The target is a putative pre-16S rRNA nuclease from Flavobacteriales.

Target sequence: MGKCLGIDFGLKRTGISISDETNKIAFPLKTVKSDSLINEIHNINKTEAIEKIIIGKPYDLKGNLLNIETNIISLVKLLKNKFPNILVNRIDERFTSKIAKQTILDSGIGKMKRRSKENIDKISATLILQSYLKKNNYD

Starting minibinder sequence: SEEEERREDLEEKLYFARVQLAEMRRRLAEMEASGESSERDLRRARDYIALLEEIIEMIERELREMQ

Here is the predicted structure of the unmutated complex.
Amino acid sequence: MGKCLGIDFGLKRTGISISDETNKIAFPLKTVKSDSLINEIHNINKTEAIEKIIIGKPYDLKGNLLNIETNIISLVKLLKNKFPNILVNRIDERFTSKIAKQTILDSGIGKMKRRSKENIDKISATLILQSYLKKNNYD
Amino acid sequence: SEEEERREDLEEKLYFARVQLAEMRRRLAEMEASGESSERDLRRARDYIALLEEIIEMIERELREMQ
């Protein structure tokens, strides 16, 4: 059984998480430039047998999809084309306070903001993946 | 107010980060005891714990500065 990746997609930066060998635990993996994401997934798949990619749905608090969803739809199509043996799943995280609050941290970070933003992106991707693993009884 | 909303957001994230840290410490102890986890997964667990500790410290500092 292959591992799962979690993706917190942004226009410029994308957080990536990965599961353990049993698909029970999610870990932060890295933050990458979004235009390098396909190449980074290819490289990860060389050393980790990836079975699934999990991407969150970007809803606002009123239940409307954010504009970035158009970019994510294009990403999903490209992922299915480049990695036909990897399943791509979407997960709705609108009502967990953790995911809804993620973008607020980015606005308040001071002098060390690049490293902190990258760490937050990785954690966000980890939360997305962990939620998926729990919901599907991998815990 | 904007400041009250910011404080509530930070306190909520702090609570969540502390819960995640406690959970990851528990899971790492289980992984170490079983001996069945790869060194790569053990390293990832330890790195995540360190990252959560850093995030918690950052949030705690921000909250202190708001008082």
């Amino acid at each position: 059984m292959g591992k799962c990746l979690g993706i917190d997609f942004g226009l410029k930066r994308t957080g990536i998480s990965i599961s353990d060998e049993t698909n029970k635990i999610a870990f932060p993996l890295k933050t990458v430039k979004s235009d390098s994401l396909i190449n980074e997934i290819h490289n990860i798949n060389k050393t980790e047998a990836i079975e699934k990619i999990i991407i969150g749905k970007p809803y606002d608090l009123k239940g409307n999809l954010l504009n970035i969803e158009t970019n994510i739809i294009s990403l999903v199509k490209l992922l299915k084309n480049k990695f036909p043996n990897i399943l791509v799943n979407r997960i709705d995280e609108r009502f967990t306070s953790k995911i809804a609050k993620q973008t607020i941290l980015d606005s308040g970070i001071g002098k060390m903001k690049r490293r902190s933003k990258e760490n937050i992106d990785k954690i966000s991707a980890t939360l997305i993946l962990q939620s998926y693993l729990k919901k599907n009884n991998y815990d | 107010s904007e400041e009250e909303e910011r404080r509530e957001d930070l306190e909520e994230k702090l609570y969540f980060a502390r819960v995640q840290l406690a959970e990851m410490r528990r899971r790492l102890a289980e992984m170490e005891a079983s001996g069945e986890s790869s060194e790569r997964d053990l390293r990832r667990a330890r790195d995540y714990i360190a990252l959560l500790e850093e995030i918690i410290e950052m949030i705690e500092r921000e909250l202190r500065e708001m008082q």

All structures and binding outcomes described here are computed, not measured.

The first variant, M58D, leaves predicted affinity about the same. Met58, on the binder's second helix, only grazes the target's Ser116, and aspartate makes no lasting contact, so there seems to be little to lose. The starting design is kept.

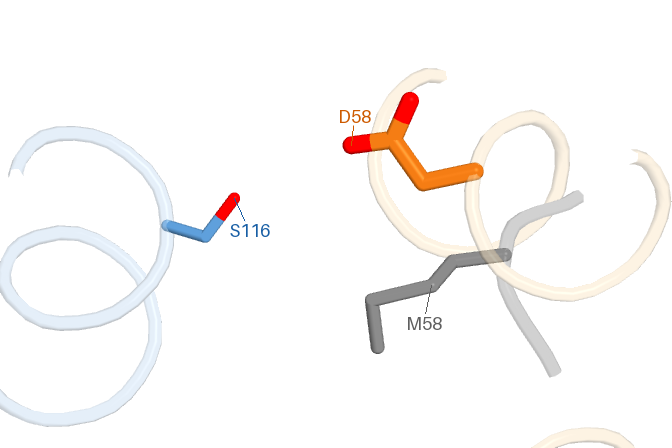
M58D beside the target's Ser116, with the old side chain in gray, the new one in orange and target residues in blue. Dashes in these pictures mark polar contacts in a single prediction; the text counts only contacts that most of the models share.

With D41E, A45V, Y48M and E54F together, computed binding goes down sharply. In the starting design, the binder's Asp41 forms a salt bridge with the target's Lys3, Ala45 rests on target Phe27, and Tyr48 lies against target Pro28 and Thr126. The variant cannot be placed reliably. Disturbing this stretch of helix 2 may spoil the fit, but no single mutation can be blamed.

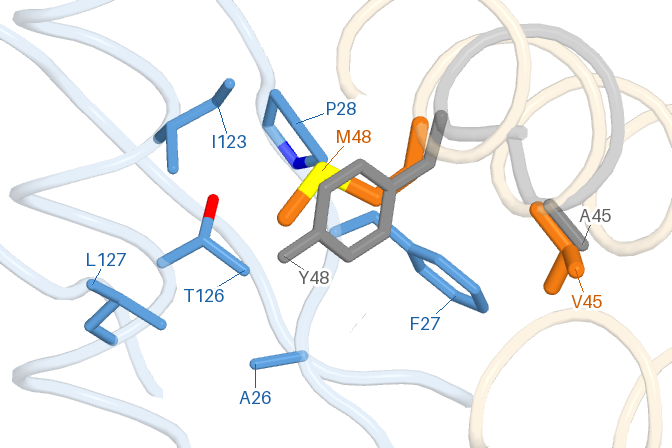
Y48M and A45V, overlaid on the earlier pose, near the target's Phe27, Pro28 and Thr126.

The variant carrying D9N, R27K, L51I and I55V is predicted to bind more tightly. On helix 2, Ile51 keeps leucine's contacts with the target's Asn119 and Ile123 and adds Pro28, while Val55 settles against Ile123, which isoleucine only brushed. On helix 1, Lys27 still meets target Ile25 but loses arginine's salt bridge to target Asp139, and position 9 stays out of contact.

Elsewhere, binder Glu54 gains a hydrogen bond to target Asn119 and binder Met58 gains packing against target Ile109, while the binder's Met24 loosens from Ile25 and its Asp41 loses the salt bridge to Lys3. A closer fit of the branched side chains around Ile123 may explain the gain, though no mutation is isolated. All four are carried forward in the best design so far.

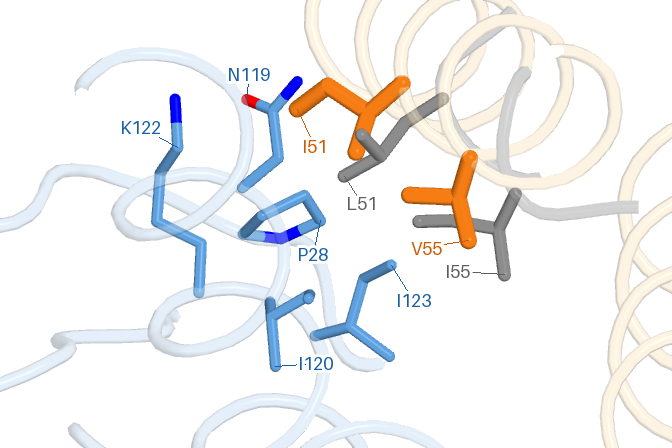
L51I and I55V with the target's Pro28, Asn119 and Ile123.

Combining K27R, R40M, R44I and E54Q is predicted to diminish binding greatly. Three of these remove charges from helix 2, where Arg40 and Arg44 pair with the target's Glu48, and Glu54 with the target's Arg115. Losing those salt bridges together is a plausible cause, but there is no dependable model of the new complex.

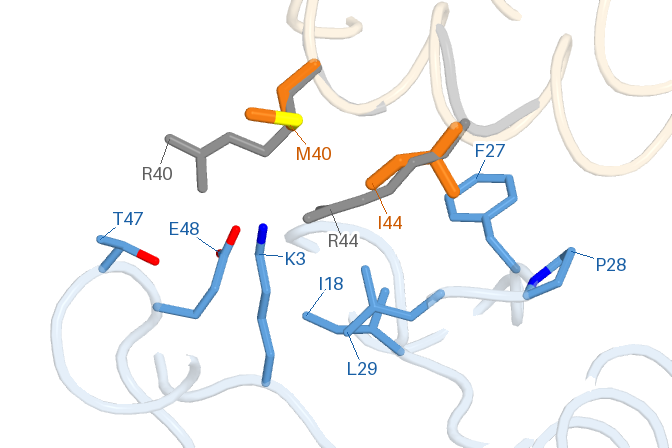
R44I and R40M, overlaid on the earlier pose, near the target's Lys3, Phe27 and Glu48.

Predicted affinity decreases steeply with F16V, M31P, L52K and E62R. Beforehand, the binder's Phe16 sits against target Ala100, Ile104 and Leu127, and Met31 against target Ile25; the other two positions are marginal. The variant's placement is uncertain. Valine offers less nonpolar surface, proline may break helix 1, and Lys52 may put a charge near the target's hydrophobic Ile123.

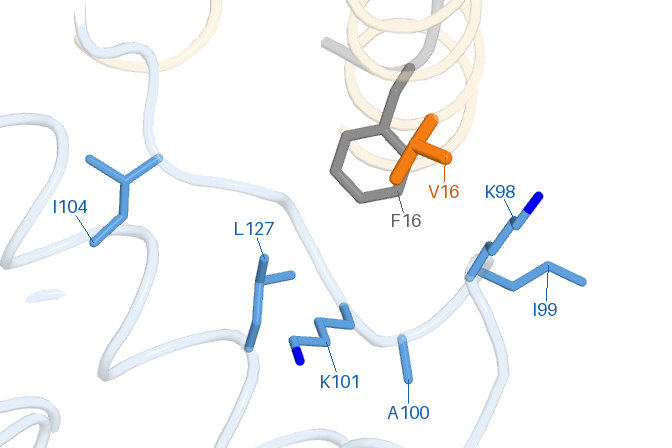
F16V with the target's Ala100, Ile104 and Leu127.

A variant with L10Y, K13R, R44S and E62V is predicted to bind much more weakly. Tyr10 gains hydrogen bonds to the target backbone at Gly108 and Ile109, and residue 13 moves from target Thr103 to Gln102 and Leu105. Ser44 still touches target Phe27 but gives up arginine's contacts with Ile18 and Glu48, which may outweigh anything gained on helix 1.

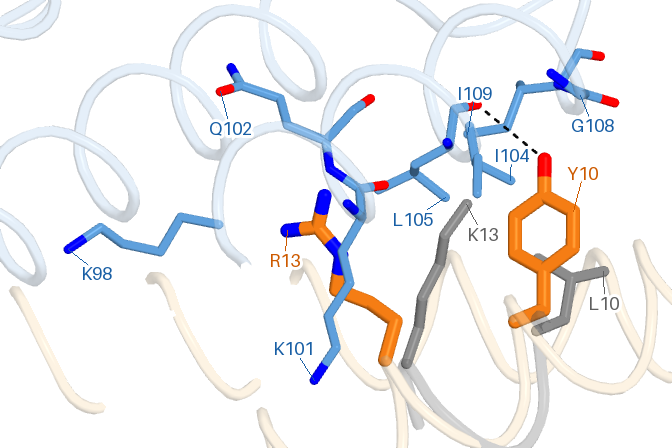
K13R and L10Y with the target's Gln102, Leu105, Gly108 and Ile109.

When F16T, R44V, M58Q and E62I are combined, computed binding goes down by a wide margin. Polar side chains replace the binder's Phe16 and Met58, which cover largely nonpolar target surface, the latter at Ile109, Met112 and Ser116. Val44 also cannot form a salt bridge with target Glu48. Any of these could matter, and no reliable pose emerges to distinguish them.

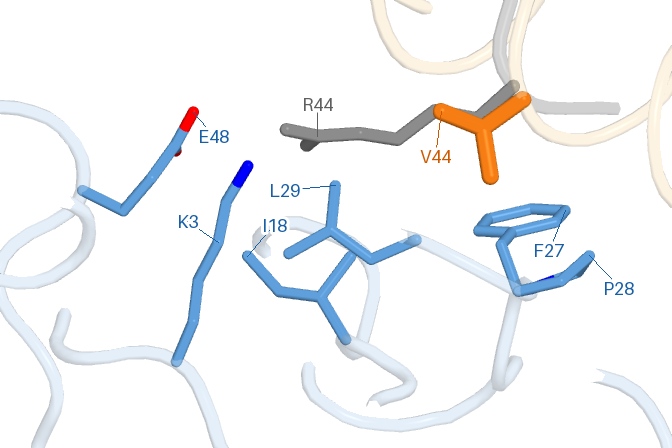
R44V with the target's Ile18, Phe27 and Glu48.

R6E alone makes no appreciable difference to computed binding. Arg6, early in the binder's first helix, donates a hydrogen bond to the backbone of target Gly108, whereas glutamate merely skims target Ser107. That hydrogen bond appears dispensable, though the mutation is not kept.

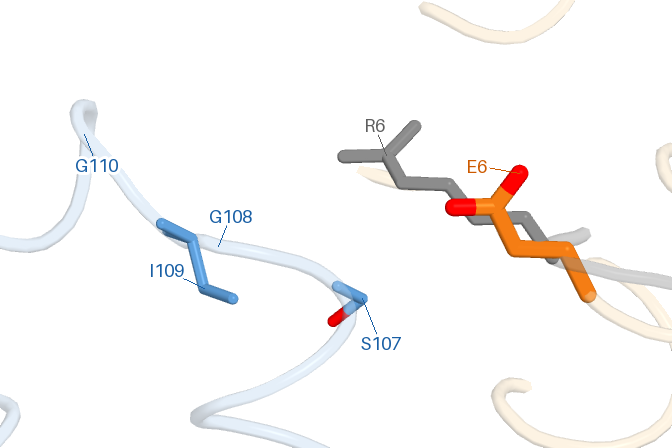
R6E beside the target's Ser107 and Gly108.

For K13M, R44E, I51F and E62L, predicted affinity decreases greatly. Methionine cannot reproduce the hydrogen bond from binder Lys13 to the backbone of target Thr103. Glu44 would face the like-charged target Glu48, and Phe51 may be too bulky for the space between target Pro28, Asn119 and Ile123. These remain guesses, since the binder finds no convincing position.

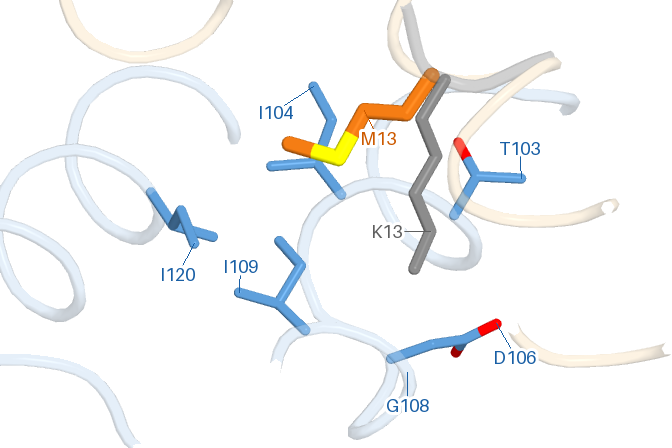
K13M, overlaid on the earlier pose, near the target's Thr103 and Ile104.

The R40Q variant is predicted to bind about as tightly as the best design so far. The binder's Arg40 forms a salt bridge with target Glu48 but also sits near the positive target Lys3. Neutral glutamine hydrogen-bonds to both, apparently an even trade. Arg40 stays.

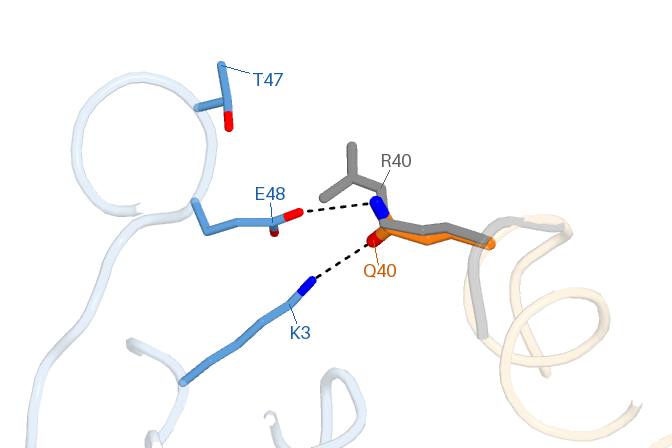
R40Q with the target's Lys3, Thr47 and Glu48.

Together, R6F, R44K, E54D and I59M are predicted to diminish binding severely. Phe6 gains packing around the target's Ile104 and Ile109, but Lys44 loses arginine's contacts with target Ile18 and Glu48 while remaining near Lys3. The shorter Asp54 no longer engages target Arg115 or Asn119, and binder Phe16 leaves target Leu127. Preserving charge at 44 and 54 does not preserve the contacts here, perhaps because reach and shape also count.

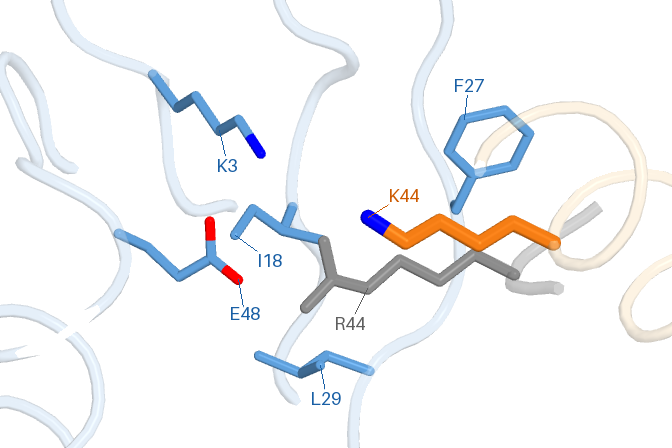
R44K with the target's Lys3, Ile18, Phe27 and Glu48.

Predicted affinity holds steady with R6K. Lysine only brushes the target's Gly108 where arginine hydrogen-bonds to it, and binder Met24 regains its packing against target Ile25. As with R6E, position 6 looks tolerant, and the design is left as it is.

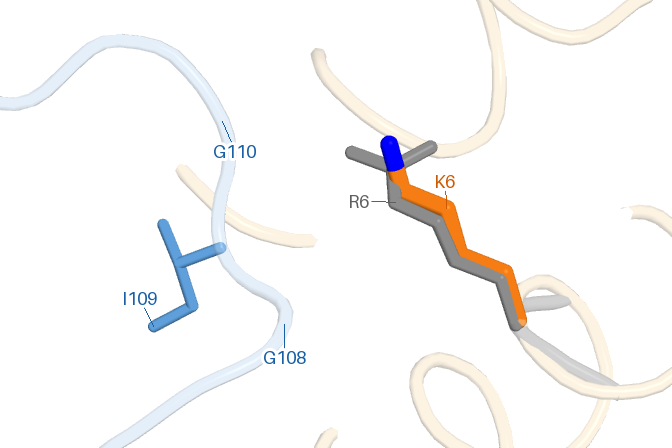
R6K beside the target's Gly108, Ile109 and Gly110.

With E12Q, R40N, Y48W and I59Q, the binder is predicted to bind more weakly. Trp48 adds target Ile123 to tyrosine's contacts and Gln59 hydrogen-bonds to the backbone of target Thr103, but Asn40 loses the salt bridge to target Glu48. The whole binder shifts, drawing its Val55 off Ile123 and its Met58 off target Ser116. The larger ring at 48 may contribute to that displacement.

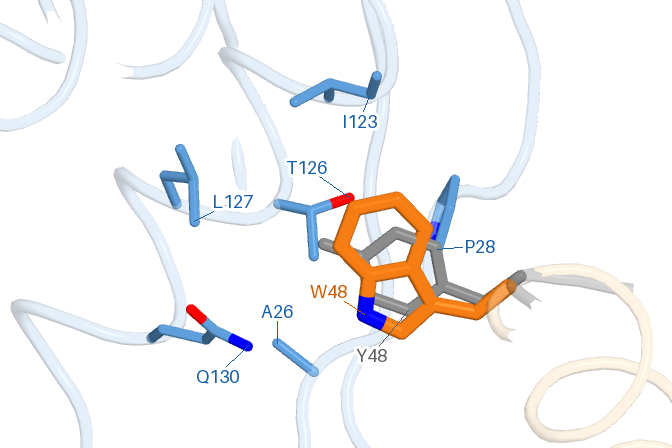
Y48W with the target's Pro28, Ile123 and Thr126.

Computed binding goes down heavily for Y15A, F16V, M24A and E62L. Of the original binder residues, only Phe16 makes substantial contact, and valine exchanges its target partners Ala100, Ile104 and Leu127 for Ile99. Trimming helix 1 probably costs hydrophobic packing, and a new salt bridge from binder Glu12 to target Lys98 does not rescue the variant.

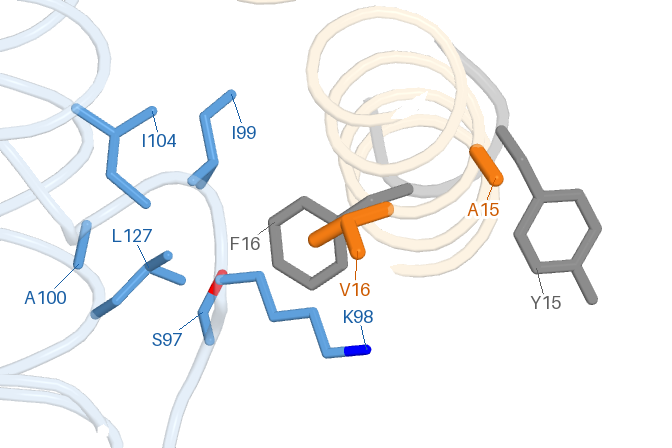
F16V and Y15A with the target's Ile99, Ala100, Ile104 and Leu127.

The combination of E12R, S38A, R44Y and I51V is predicted to bind far more weakly. Ala38 lacks the hydroxyl that links the binder's loop to target Glu21, Tyr44 gives up the charge pairing with target Glu48, and Val51 offers less bulk to target Pro28 and Ile123. Without a trustworthy pose, the effects cannot be separated.

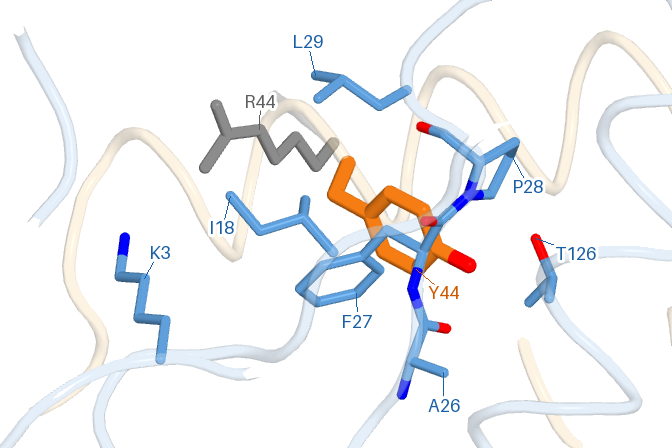
R44Y, overlaid on the earlier pose, near the target's Ile18, Phe27 and Leu29.

F16I, Q20M, D41Y and R44Q bring a large decrease in predicted affinity. The binder's Asp41 fits against target Asp20 and Phe27 and hydrogen-bonds to the backbone of target Glu21, a site that tyrosine could overcrowd. The binder also loses its ring at 16 and its charge at 44. The modelled complex is too uncertain to show which matters.

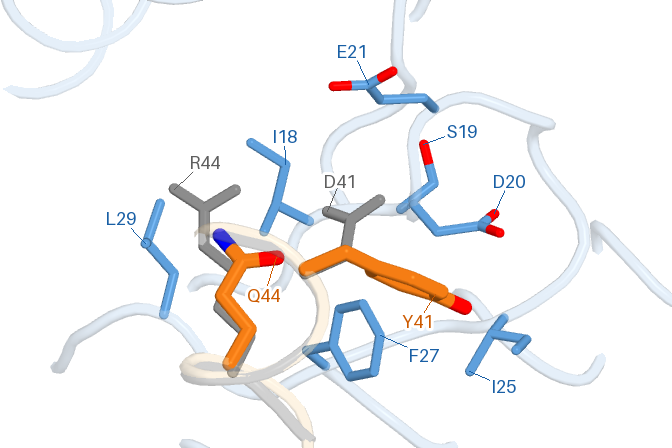
D41Y and R44Q, overlaid on the earlier pose, near the target's Asp20, Glu21 and Phe27.

R44Y on its own is predicted to boost binding. Tyrosine retains the packing against the target's Ile18 and Phe27, extends it to Leu29, and replaces the salt bridge to Glu48 with a hydrogen bond. It also removes a positive charge from beside target Lys3. A ring with a polar tip seems well suited to this nonpolar patch with charged edges.

Nearby, binder Met24 and Met31 gain packing against target Ile25 and Phe27 respectively, and binder Arg40 hydrogen-bonds to the backbone of target Thr47, although binder Asp41 leaves Phe27. The mutation is kept. The earlier loss with R44Y therefore likely comes from its companion mutations or from the combination.

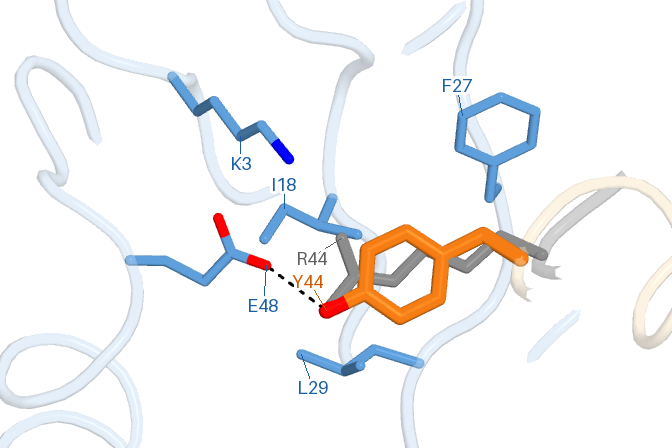
R44Y with the target's Ile18, Phe27, Leu29 and Glu48.

The best design overall carries D9N, R27K, R44Y, L51I and I55V. It is predicted to bind more tightly than the start, with a confidently modelled interface.

Final sequence: SEEEERRENLEEKLYFARVQLAEMRRKLAEMEASGESSERDLRYARDYIAILEEVIEMIERELREMQ

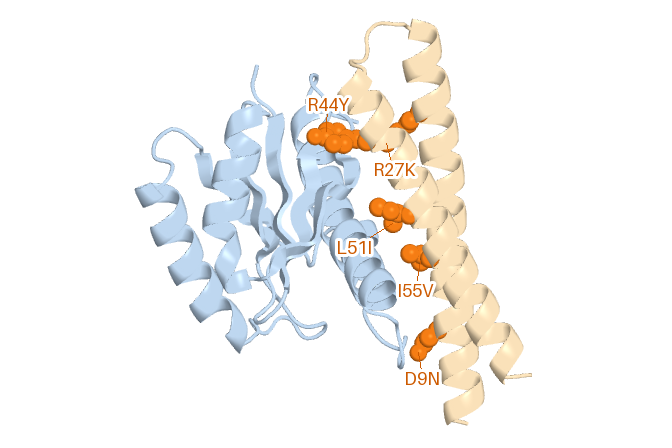
The final complex, with the target in pale blue, the binder in pale orange and the mutated side chains as orange spheres.

The predictions favor a binder whose second helix covers the target's nonpolar surface around Phe27, Pro28 and Ile123. The clearest preference is for tyrosine at binder position 44, where it packs against the target's strands and still reaches its Glu48. Ile51 and Val55 are favored around target Ile123, although their gain comes as part of a group. A small Ala45 and an aromatic Tyr48 complete this face of the binder, with Met58 further along and Phe16, Met24 and Met31 adding hydrophobic cover from helix 1. At the edges, the favored design keeps a compact Asp41 and a Glu54 long enough to reach target Arg115 and Asn119. Binder position 6 accepts either charge, and position 40 accepts glutamine.

The predictions disfavor variants that shrink Phe16, put short or acidic residues at 44, enlarge 41, 48 or 51, remove or shorten the acid at 54, or place proline in helix 1. Each of these cautions rests on several mutations made together, so it is less certain than the preference for Tyr44.